# Reading a Greasy Helix with an Acidic Rim: An Antibody Case Study

The target is a SpoIIAA-like protein from Agitococcus, and the binder is an antibody Fv. The site poses a mixed chemical problem. Part of it is a nonpolar helical surface that rewards close, well-shaped packing, and beside it lie loops and a helix carrying acidic side chains, which call for charge and hydrogen bonding. A binder must serve both without burying a charge in grease or setting grease against a charge. Every structure and every verdict below is a model's computed opinion of the interface; nothing here was measured at the bench.

Target sequence: MTVTVDFEANQLLVLRGSGILTHEEFTQSKQAVAALLKQHGKLAIMIVIEEDFSQLQELADWHDTELDAFIQQHVTSLAILGSEKWSAAAQLFFLSGLVAFPIKYFPLAHEPLARAWLMP

Starting antibody, heavy chain then light chain: VH: EVQLVESGGGLVQPGGSLRLSCAASGFTISSSYMHWVRQAPGKGLEWVARIDPKDGDTRYADSVKGRFTISADTSKNTAYLQMNSLRAEDTAVYYCAKTFGRRGGFTLSVWGQGTLVTVSS VL: DIQMTQSPSSLSASVGDRVTITCRASQDSYDGIPIVVAWYQQKPGKAPKLLIYWNILLASGVPSRFSGSGSGTDFTLTISSLQPEDFATYYCQQVRSEPVTFGQGTKVEIK

The predicted pose of the binder on its target:
């Protein structure tokens, strides 16, 4: 399993990605996130791009859906952790679709800072 | 297998018109952006136009604005380039290409083999 | 418009050589989002083929001797050990904004 989705203390959702992310896993992760947002309301999100994350396969089927619009409306803030090599691509991917809430990129070693930033 | 096949190229006189087709298979064209890129003989790649087949939004290079029209027919899974008021400098191989999806920028993940358009008196 | 300038325009190399091609963007960002590039290979009479996307990711089926790197305005394609099938023209492309723009190409020839 290359993606984990964890609901932590009220109002924080943590996704961790490693290895090669498949289209099926991405779709399943998005469905899990939407279900948690339906259950708990608006959440802050932390996405961790693990150091062994190597590839994102099958991007061709990725398009905006009503599910994507729902998710975007229920996020309060987004922190992304990863190595410097991912910084530009991650910002391109998420910011182009998520302009309504703050997004910040952190070095992978700075998870405590990202958690503090997500919590008011 | 994902494939793009261009057709409709040929010899045309200056001021003439030509319609190119790009038939897609192995994916649904509304899941990505569809692009036309051209290459004049011995020259580099030049972006021409793109369409989002889901909502019909289009963009054009300045060199073709007002003369070329990109379109898509999702029921036929095909994109088109209508080229009017053709000029000698439009002579090129015309490639159809697609992005991965509708997010993550404009990487052209799959290309057709191209169709030659020659504009000559 | 974001201009992409490749260097060199051409090079001669032998099988087994390490080859480096650079691409420079005229600016480091657009609307506050950093420039991101893709790399393509084109052989004579053939369509371009995607090699590298999002600066560093290998496209499906691309050999591991190809790698991408860079950030800001400067981006690099490296072929670690040139093979006979790698003699081709290589293009970079910025993928952040419209109009989509390509570098002018780098022809890699047999020495």
């Amino acid at each position: 399993m290359t993606v984990t989705v964890d609901f932590e203390a009220n109002q924080l959702l943590v996704l961790r990605g490693s290895g090669i992310l498949t289209h099926e896993e991405f779709t399943q992760s998005k469905q899990a996130v939407a279900a948690l947002l339906k259950q708990h309301g608006k959440l802050a999100i932390m996405i961790v791009i693990e150091e062994d994350f190597s590839q994102l396969q099958e991007l061709a089927d990725w398009h905006d859906t009503e599910l994507d619009a729902f998710i975007q409306q229920h996020v309060t803030s987004l922190a992304i952790l990863g190595s410097e090599k991912w910084s530009a691509a991650a910002q391109l991917f998420f910011l182009s679709g998520l302009v309504a809430f703050p997004i910040k990129y952190f070095p992978l070693a700075h998870e405590p800072l990202a958690r503090a930033w997500l919590m008011p | 297998e994902v494939q793009l096949v261009e057709s409709g190229g040929g010899l045309v006189q200056p001021g003439g018109s030509l319609r190119l087709s790009c038939a897609a298979s192995g994916f649904t064209i509304s899941s990505s952006y569809m692009h036309w890129v051209r290459q004049a003989p011995g020259k580099g790649l030049e972006w021409v136009a793109r369409i989002d087949p889901k909502d019909g939004d289009t963009r054009y290079a300045d060199s073709v604005k007002g003369r070329f029209t990109i379109s898509a027919d999702t029921s036929k899974n095909t994109a088109y380039l209508q080229m009017n008021s053709l000029r000698a400098e439009d002579t090129a191989v015309y490639y159809c290409a697609k992005t991965f999806g509708r997010r993550g920028g404009f990487t052209l993940s799959v290309w057709g083999q191209g169709t030659l358009v020659t504009v000559s008196s | 418009d974001i201009q992409m300038t490749q260097s060199p325009s051409s090079l001669s190399a032998s099988v087994g050589d390490r080859v480096t091609i650079t691409c420079r963007a005229s600016q480091d960002s657009y609307d506050g989002i950093p420039i991101v590039v893709a790399w393509y290979q084109q052989k004579p009479g053939k369509a371009p083929k995607l090699l590298i996307y999002w600066n560093i990711l290998l496209a499906s089926g691309v050999p591991s001797r190809f790698s991408g790197s860079g950030s800001g305005t400067d981006f690099t394609l490296t072929i670690s050990s040139l093979q006979p099938e790698d003699f081709a023209t290589y293009y970079c492309q910025q993928v952040r904004s419209e109009p989509v723009t390509f570098g002018q190409g780098t022809k890699v020839e047999i020495k």

Residues are numbered sequentially along each chain, not by an antibody scheme. On the target, Ala88, Ala89, Leu92 and Phe93 form the nonpolar helical surface, with Trp86 near one end. Glu58, Asp61, Asp64 and Asp68 supply the acidity. The starting antibody is the first template; each mutant is compared with the template of the moment.

## 1. Heavy-chain Arg103Lys/Gly105Pro

Both mutations lie in CDR-H3. In the template, heavy-chain Arg103 forms a salt bridge with target Asp64, while Gly105 only grazes target Leu92. The mutant is predicted to bind worse, so the template stays. The model does not place the new side chains reliably. Lysine keeps the positive charge but not arginine's broader hydrogen-bonding group, and proline restricts the backbone; either may contribute.

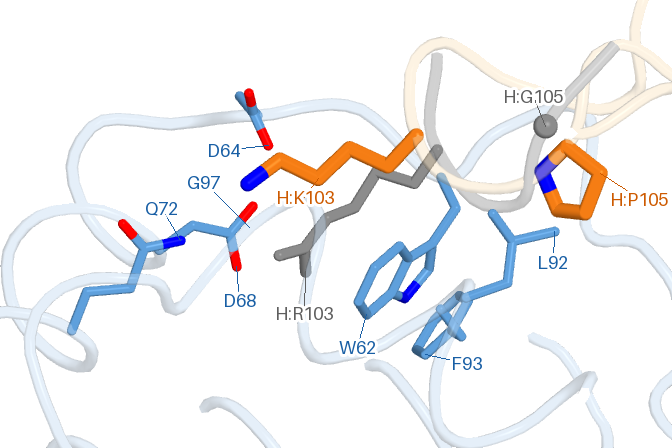
Heavy-chain Arg103Lys/Gly105Pro near target Asp64, Asp68 and Leu92, with old side chains gray, new ones orange and target residues blue. Throughout, dashed lines are the polar contacts of just the one model drawn; the text goes by what most predictions agree on, which may be fewer bonds.

## 2. Light-chain Trp54Leu/Leu58Met

These CDR-L2 mutations replace a large aromatic residue that packs on target Leu56, Leu59, Ala89 and Phe93, and a leucine that has only marginal contact with target Gln55. The predicted effect is positive, and this mutant becomes the template. Leu54 now packs on Ala89 alone, Met58 makes a hydrogen bond to Gln55 through its backbone, and neighboring Leu57 gains packing on Leu56. A smaller residue at 54 may let the loop settle closer, though the pair cannot be separated.

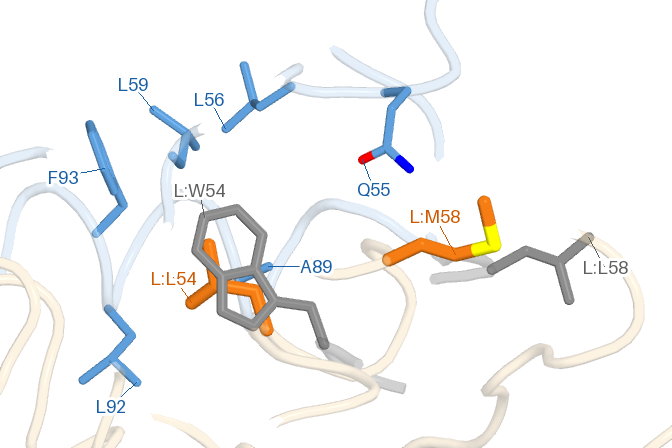
Light-chain Trp54Leu/Leu58Met beside target Gln55, Leu56, Leu59, Ala89 and Phe93.

## 3. Heavy-chain Phe100Leu/light-chain Leu57Trp

Heavy-chain Phe100, in CDR-H3, packs on target Leu59 and Ala60. Light-chain Leu57, in CDR-L2, packs on target Gln55, Leu56 and Trp86. One mutation trims an aromatic ring; the other adds one. Together they are predicted to weaken binding greatly, and the template is unchanged. No dependable new contacts emerge. Both changes alter the size of a packed side chain, which probably upsets the fit.

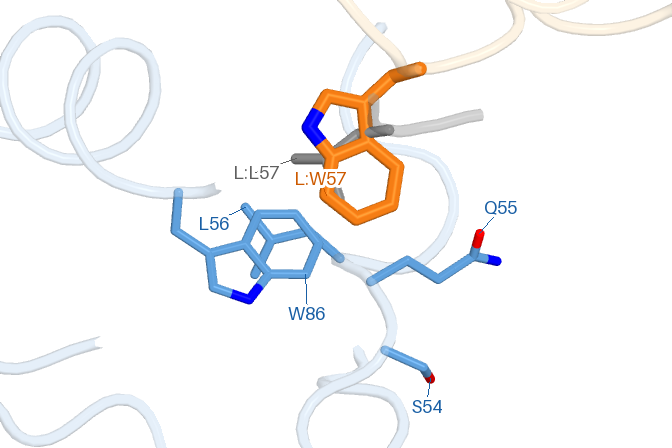
Light-chain Leu57Trp near target Gln55, Leu56 and Trp86.

## 4. Heavy-chain Ser31Ala/Gly104Leu

Heavy-chain Ser31, in CDR-H1, packs on target His63. Gly104, in CDR-H3, shares a backbone-to-backbone hydrogen bond with target Leu92. The mutant is expected to leave affinity about where it was, and the template is retained. Ala31 still packs on His63, and Leu104 now packs on Phe93, which also gains contacts from heavy-chain Arg103. Against this, Phe100 loses Leu59, Arg102 loses Asp64, and light-chain Met58 loses its hydrogen bond. Gains and losses plausibly cancel.

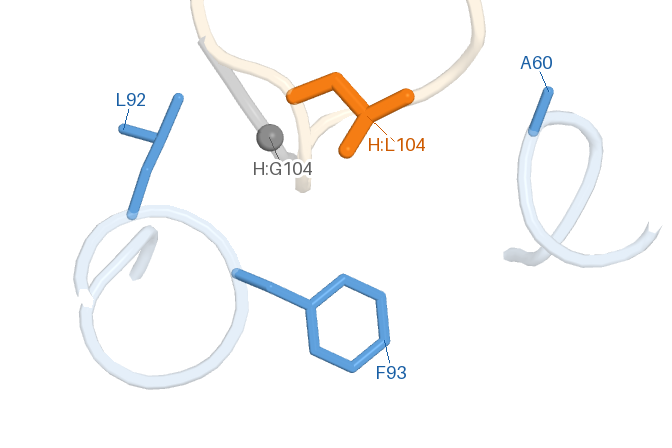
Heavy-chain Gly104Leu near target Ala60, Leu92 and Phe93.

## 5. Light-chain Ser60Met/Val95Phe

Ser60, in CDR-L2, just reaches target Glu58; Val95, in CDR-L3, has a similarly light touch on target Leu92. Both mutations add considerable bulk. The mutant is predicted to bind much worse, and the template holds. Neither new side chain has a trustworthy placement. The extra volume may have nowhere suitable to go, but the contacts do not show which mutation matters more.

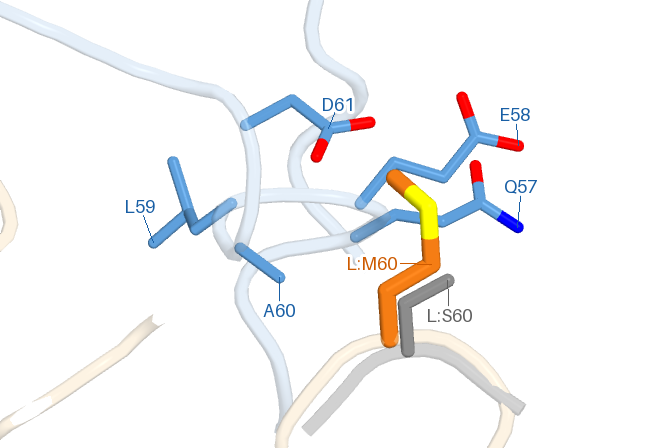
Light-chain Ser60Met near target Glu58, Leu59 and Asp61.

## 6. Heavy-chain Gly101Leu/light-chain Leu54Ile

Heavy-chain Gly101, in CDR-H3, has no steady contact with the target. Light-chain Leu54 packs on target Ala89, and isoleucine keeps its greasiness while moving the branch nearer the backbone. The predicted effect is strongly negative, so the template remains. The new contacts are unresolved. Replacing glycine costs backbone freedom, and the altered branching changes shape; either could disturb the fit.

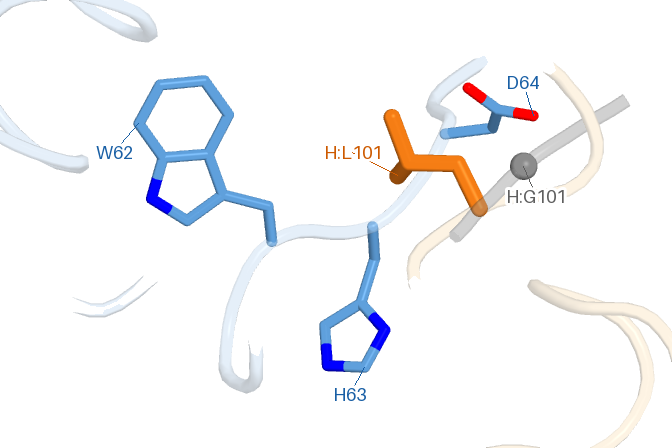
Heavy-chain Gly101Leu near target Trp62, His63 and Asp64.

## 7. Heavy-chain Arg102Lys/light-chain Ile33His

Heavy-chain Arg102, in CDR-H3, packs on target Asp64 and hydrogen-bonds to it through its backbone. Light-chain Ile33, in CDR-L1, lightly touches target Gln91 and Leu92. The mutant is predicted to strengthen binding by a large margin, and it becomes the template. Lys102 packs on Asp64 and Leu98, while His33 hydrogen-bonds to Ser96 and packs on Ser96 and Gly97. Heavy-chain Arg103 now pairs with Asp68, hydrogen-bonds to the backbone of Phe93 and packs on Phe26. A polar ring probably suits the Ser96 loop better than isoleucine does, but the gain belongs to the pair.

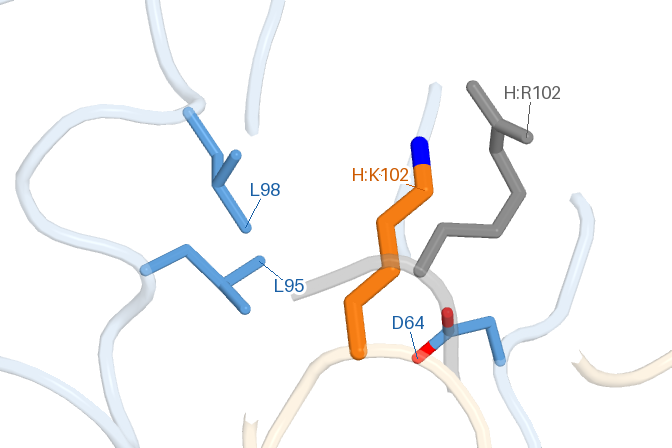
Heavy-chain Arg102Lys near target Asp64, Leu95 and Leu98.

## 8. Light-chain Leu57Glu/Arg96Ser

Leu57 packs on target Gln55, Leu56 and Trp86. Arg96, in CDR-L3, packs on target Leu92 and hydrogen-bonds to the backbone of Ser96. The mutant is expected to reduce affinity sharply; the template stands. Its contacts cannot be read with confidence. Glutamate puts a charge where a nonpolar side chain packed, and serine is too short to replace arginine's reach, so both changes look unfavorable.

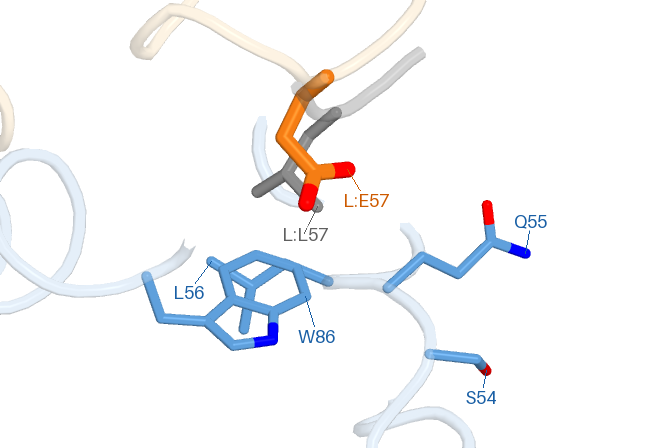
Light-chain Leu57Glu near target Gln55, Leu56 and Trp86.

## 9. Heavy-chain Arg103Leu/light-chain Met58Thr

Heavy-chain Arg103 packs on target Phe26, Phe93 and Leu95, forms a salt bridge with Asp68 and hydrogen-bonds to the backbone of Phe93. Light-chain Met58 offers a backbone hydrogen bond to target Gln55. This mutant is predicted to bind far worse, and the template is kept. Leu103 packs only on Trp62, whereas Thr58 still hydrogen-bonds to Gln55. The lost charge pairing is the likelier cause, since leucine cannot answer an acid.

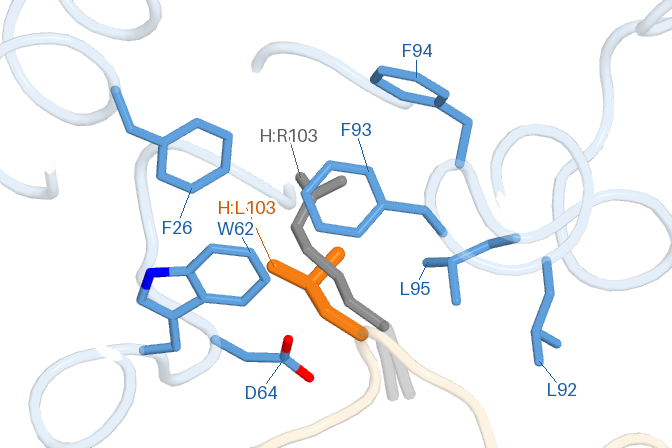
Heavy-chain Arg103Leu near target Phe26, Trp62, Phe93 and Leu95.

## 10. Light-chain Tyr53Phe/Arg96His

Framework residue Tyr53 packs on target Leu59; phenylalanine keeps the ring and drops the hydroxyl. Arg96 packs on target Leu92 and hydrogen-bonds to the backbone of Ser96. Affinity is expected to fall heavily, and the template persists. The model gives no firm position for either replacement. Histidine is shorter than arginine and less reliably charged, which may cost the contact with Ser96.

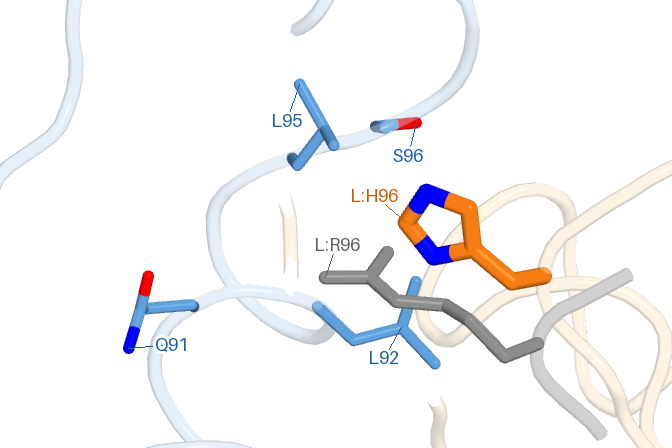
Light-chain Arg96His near target Gln91, Leu92, Leu95 and Ser96.

## 11. Heavy-chain Gly101Leu/light-chain Leu57Asp

Heavy-chain Gly101 again makes no steady target contact, and light-chain Leu57 packs on target Gln55, Leu56 and Trp86. Aspartate is shorter than leucine and charged. The predicted effect is negative and large; the template does not change. The mutant's new contacts stay uncertain. Placing a carboxylate in a largely nonpolar contact is a plausible penalty, but the glycine change may contribute too.

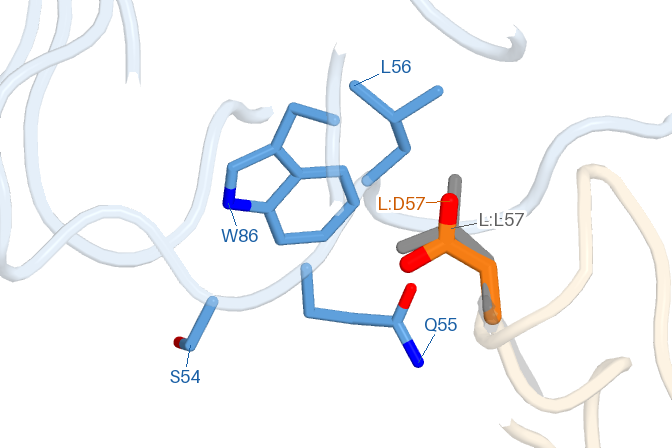
Light-chain Leu57Asp near target Gln55, Leu56 and Trp86.

## 12. Heavy-chain Ser31Asp/light-chain Val36Ile

Heavy-chain Ser31 packs on target His63. Light-chain Val36, in CDR-L1, packs on target Ala88 and Leu92, and isoleucine makes it slightly larger. The mutant is predicted to weaken binding severely, leaving the template in place. Neither side chain is placed with assurance. Aspartate brings negative charge close to the target's acidic loop, a likely source of repulsion, though the added bulk at 36 is not ruled out.

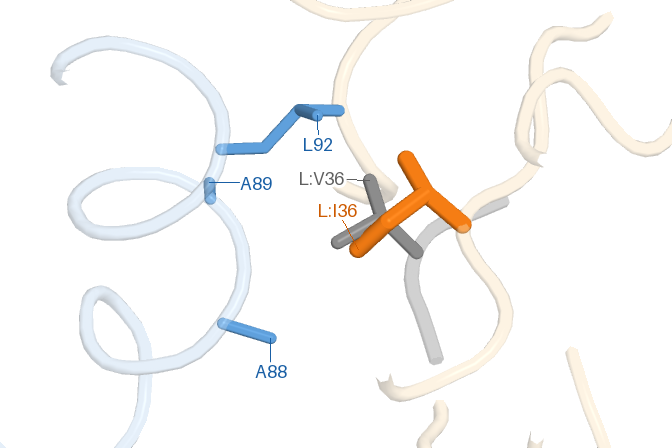
Light-chain Val36Ile near target Ala88, Ala89 and Leu92.

## 13. Heavy-chain Lys102Arg/light-chain Ile56Pro

Heavy-chain Lys102 packs on target Asp64 and Leu98; this mutation restores the starting residue. Light-chain Ile56, in CDR-L2, packs on target Lys85 and Trp86. The mutant is predicted to bind better and becomes the template. Arg102 now forms a salt bridge with Asp64, hydrogen-bonds to Gln72 and also packs on Leu95. Pro56 keeps Trp86 but gives up Lys85, and Leu54 loses Ala89. Arginine's added polar contacts probably help, without excluding a share for proline.

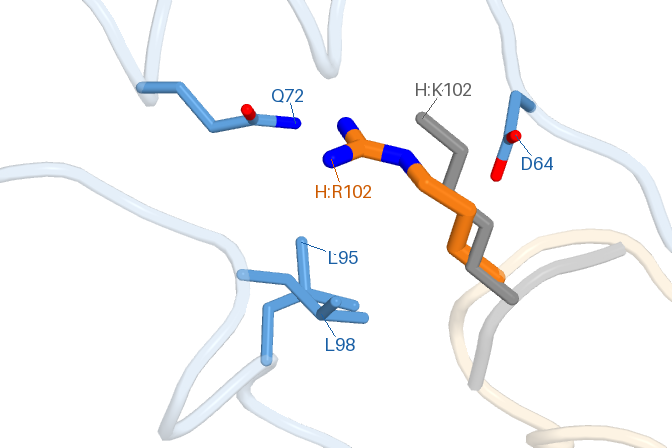
Heavy-chain Lys102Arg near target Asp64, Gln72, Leu95 and Leu98.

## 14. Heavy-chain Arg103Val/light-chain Arg96Ile

Both mutations swap a charged side chain for a greasy one. Heavy-chain Arg103 pairs with target Asp68, hydrogen-bonds to the backbone of Phe93 and packs on Phe26 and Phe93. Light-chain Arg96 packs on Leu92 and hydrogen-bonds to the backbone of Ser96. The mutant is expected to reduce affinity drastically, and the template survives. The whole pose shifts: Val103 packs on His63 and Ser96, Ile96 keeps only Leu92, and Arg102 loses its salt bridge with Asp64. Two lost positive charges beside an acidic surface are a reasonable explanation.

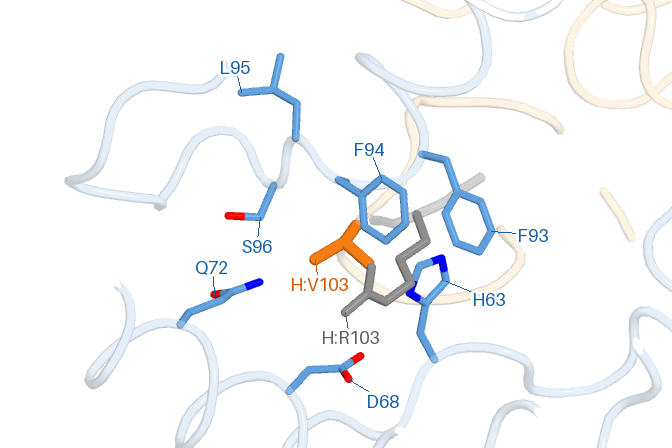
Heavy-chain Arg103Val near target His63, Asp68, Phe93 and Ser96.

## 15. Light-chain His33Arg/Leu57Ser

His33 hydrogen-bonds to target Ser96 and packs on Ser96 and Gly97. Leu57 now packs on target Phe53, Gln55 and Trp86. The mutant is predicted to bind much worse, so the template carries on. Its side chains lack a clear placement. Arginine is longer than histidine, and serine is too small and polar to replace leucine's packing; the two effects remain entangled.

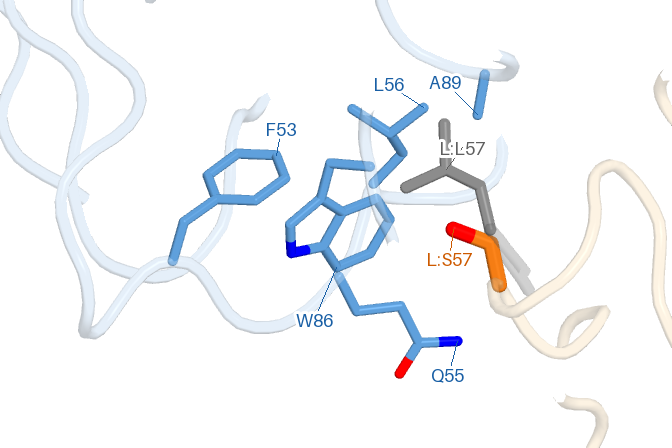
Light-chain Leu57Ser near target Phe53, Gln55, Leu56 and Trp86.

## 16. Light-chain Pro56Ala/Arg96His

Pro56 packs on target Trp86. Arg96 packs on Leu92 and hydrogen-bonds to the backbone of Ser96. Alanine is smaller and more flexible than proline. The predicted effect is again strongly negative, and the template is untouched. No new contact can be trusted. Weaker packing on Trp86 and the loss of arginine could each contribute.

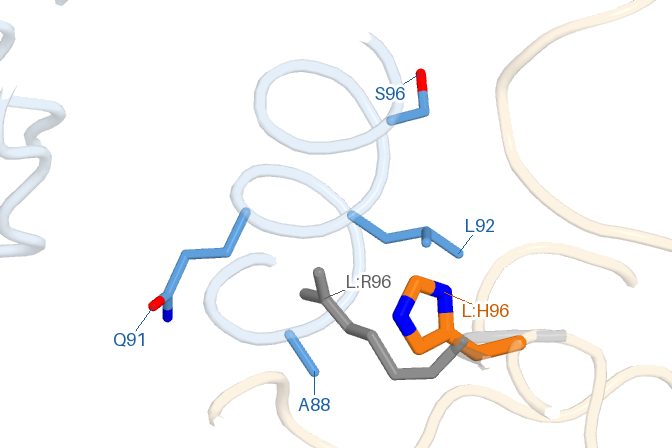
Light-chain Arg96His near target Ala88, Gln91, Leu92 and Ser96.

## 17. Light-chain Leu54Trp/Pro56Val

Leu54 packs on target Leu92 and Phe93, and Pro56 on target Trp86. The first mutation returns the starting tryptophan to position 54. Binding is predicted to weaken markedly, and the template is not replaced. Trp54 actually packs more widely, on Leu56, Ala89, Leu92 and Phe93, and Val56 keeps Trp86. Elsewhere, heavy-chain Arg102 loses Leu95, Arg103 loses Phe26, and light-chain Arg96 loses its hydrogen bond. The bulky ring may disturb its surroundings, but the contacts do not fully explain so large a drop.

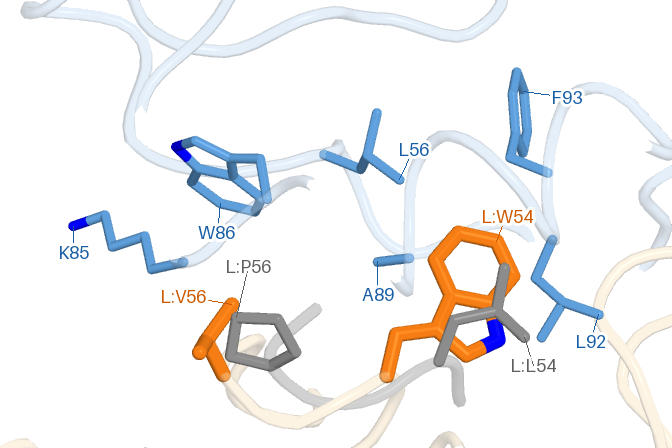
Light-chain Leu54Trp/Pro56Val near target Leu56, Trp86, Ala89, Leu92 and Phe93.

## The best design and what the target wants

The best design is the mutant with heavy-chain Lys102Arg and light-chain Ile56Pro. It differs from the starting antibody only in the light chain, by Ile33His, Trp54Leu, Ile56Pro and Leu58Met, and is predicted to bind far better.

Final antibody, heavy chain then light chain: VH: EVQLVESGGGLVQPGGSLRLSCAASGFTISSSYMHWVRQAPGKGLEWVARIDPKDGDTRYADSVKGRFTISADTSKNTAYLQMNSLRAEDTAVYYCAKTFGRRGGFTLSVWGQGTLVTVSS VL: DIQMTQSPSSLSASVGDRVTITCRASQDSYDGHPIVVAWYQQKPGKAPKLLIYLNPLMASGVPSRFSGSGSGTDFTLTISSLQPEDFATYYCQQVRSEPVTFGQGTKVEIK

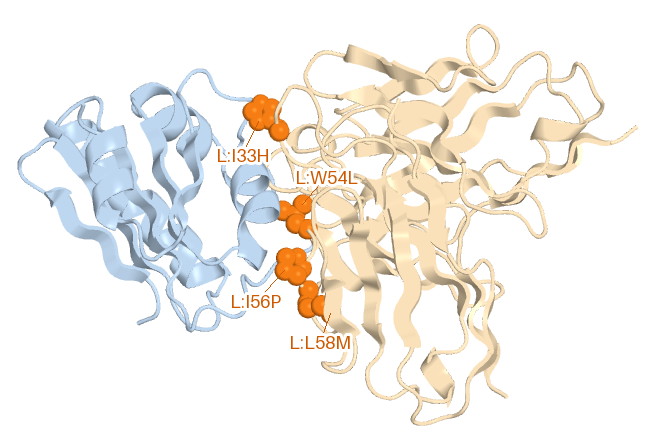
The whole final complex, with the target pale blue, the binder pale orange and the side chains that differ from the start shown as orange spheres.

The predictions favor a binder that meets the acidic rim with arginine and the helix with compact, nonpolar side chains. Heavy-chain Arg103 answers Asp68, and lysine, leucine and valine there all appear in weaker mutants. Heavy-chain 102 accepts lysine or arginine, with arginine reaching Asp64 and Gln72 in the best design. Light-chain Arg96 spans Leu92 and Ser96; serine, histidine and isoleucine all accompany large predicted losses.

Against the nonpolar surface, light-chain Leu57 is best left alone: tryptophan, glutamate, aspartate and serine all coincide with steep declines. Leucine is favored at 54 over tryptophan or isoleucine, and proline at 56 over alanine or valine. At 33, histidine suits the Ser96 loop, while arginine appears in a much weaker mutant. It also seems prudent to avoid leucine at heavy-chain 101 and negative charge at heavy-chain 31, whereas alanine at 31 appears in a mutant of unchanged prediction.

These lessons keep one caveat. Every mutant carries two mutations, so the evidence at any position is strongest where several replacements agree, and no single mutation is proved responsible. Extra contact is no guarantee either, as tryptophan at 54 shows: the predictions reward fit across the whole interface more than contact at one point.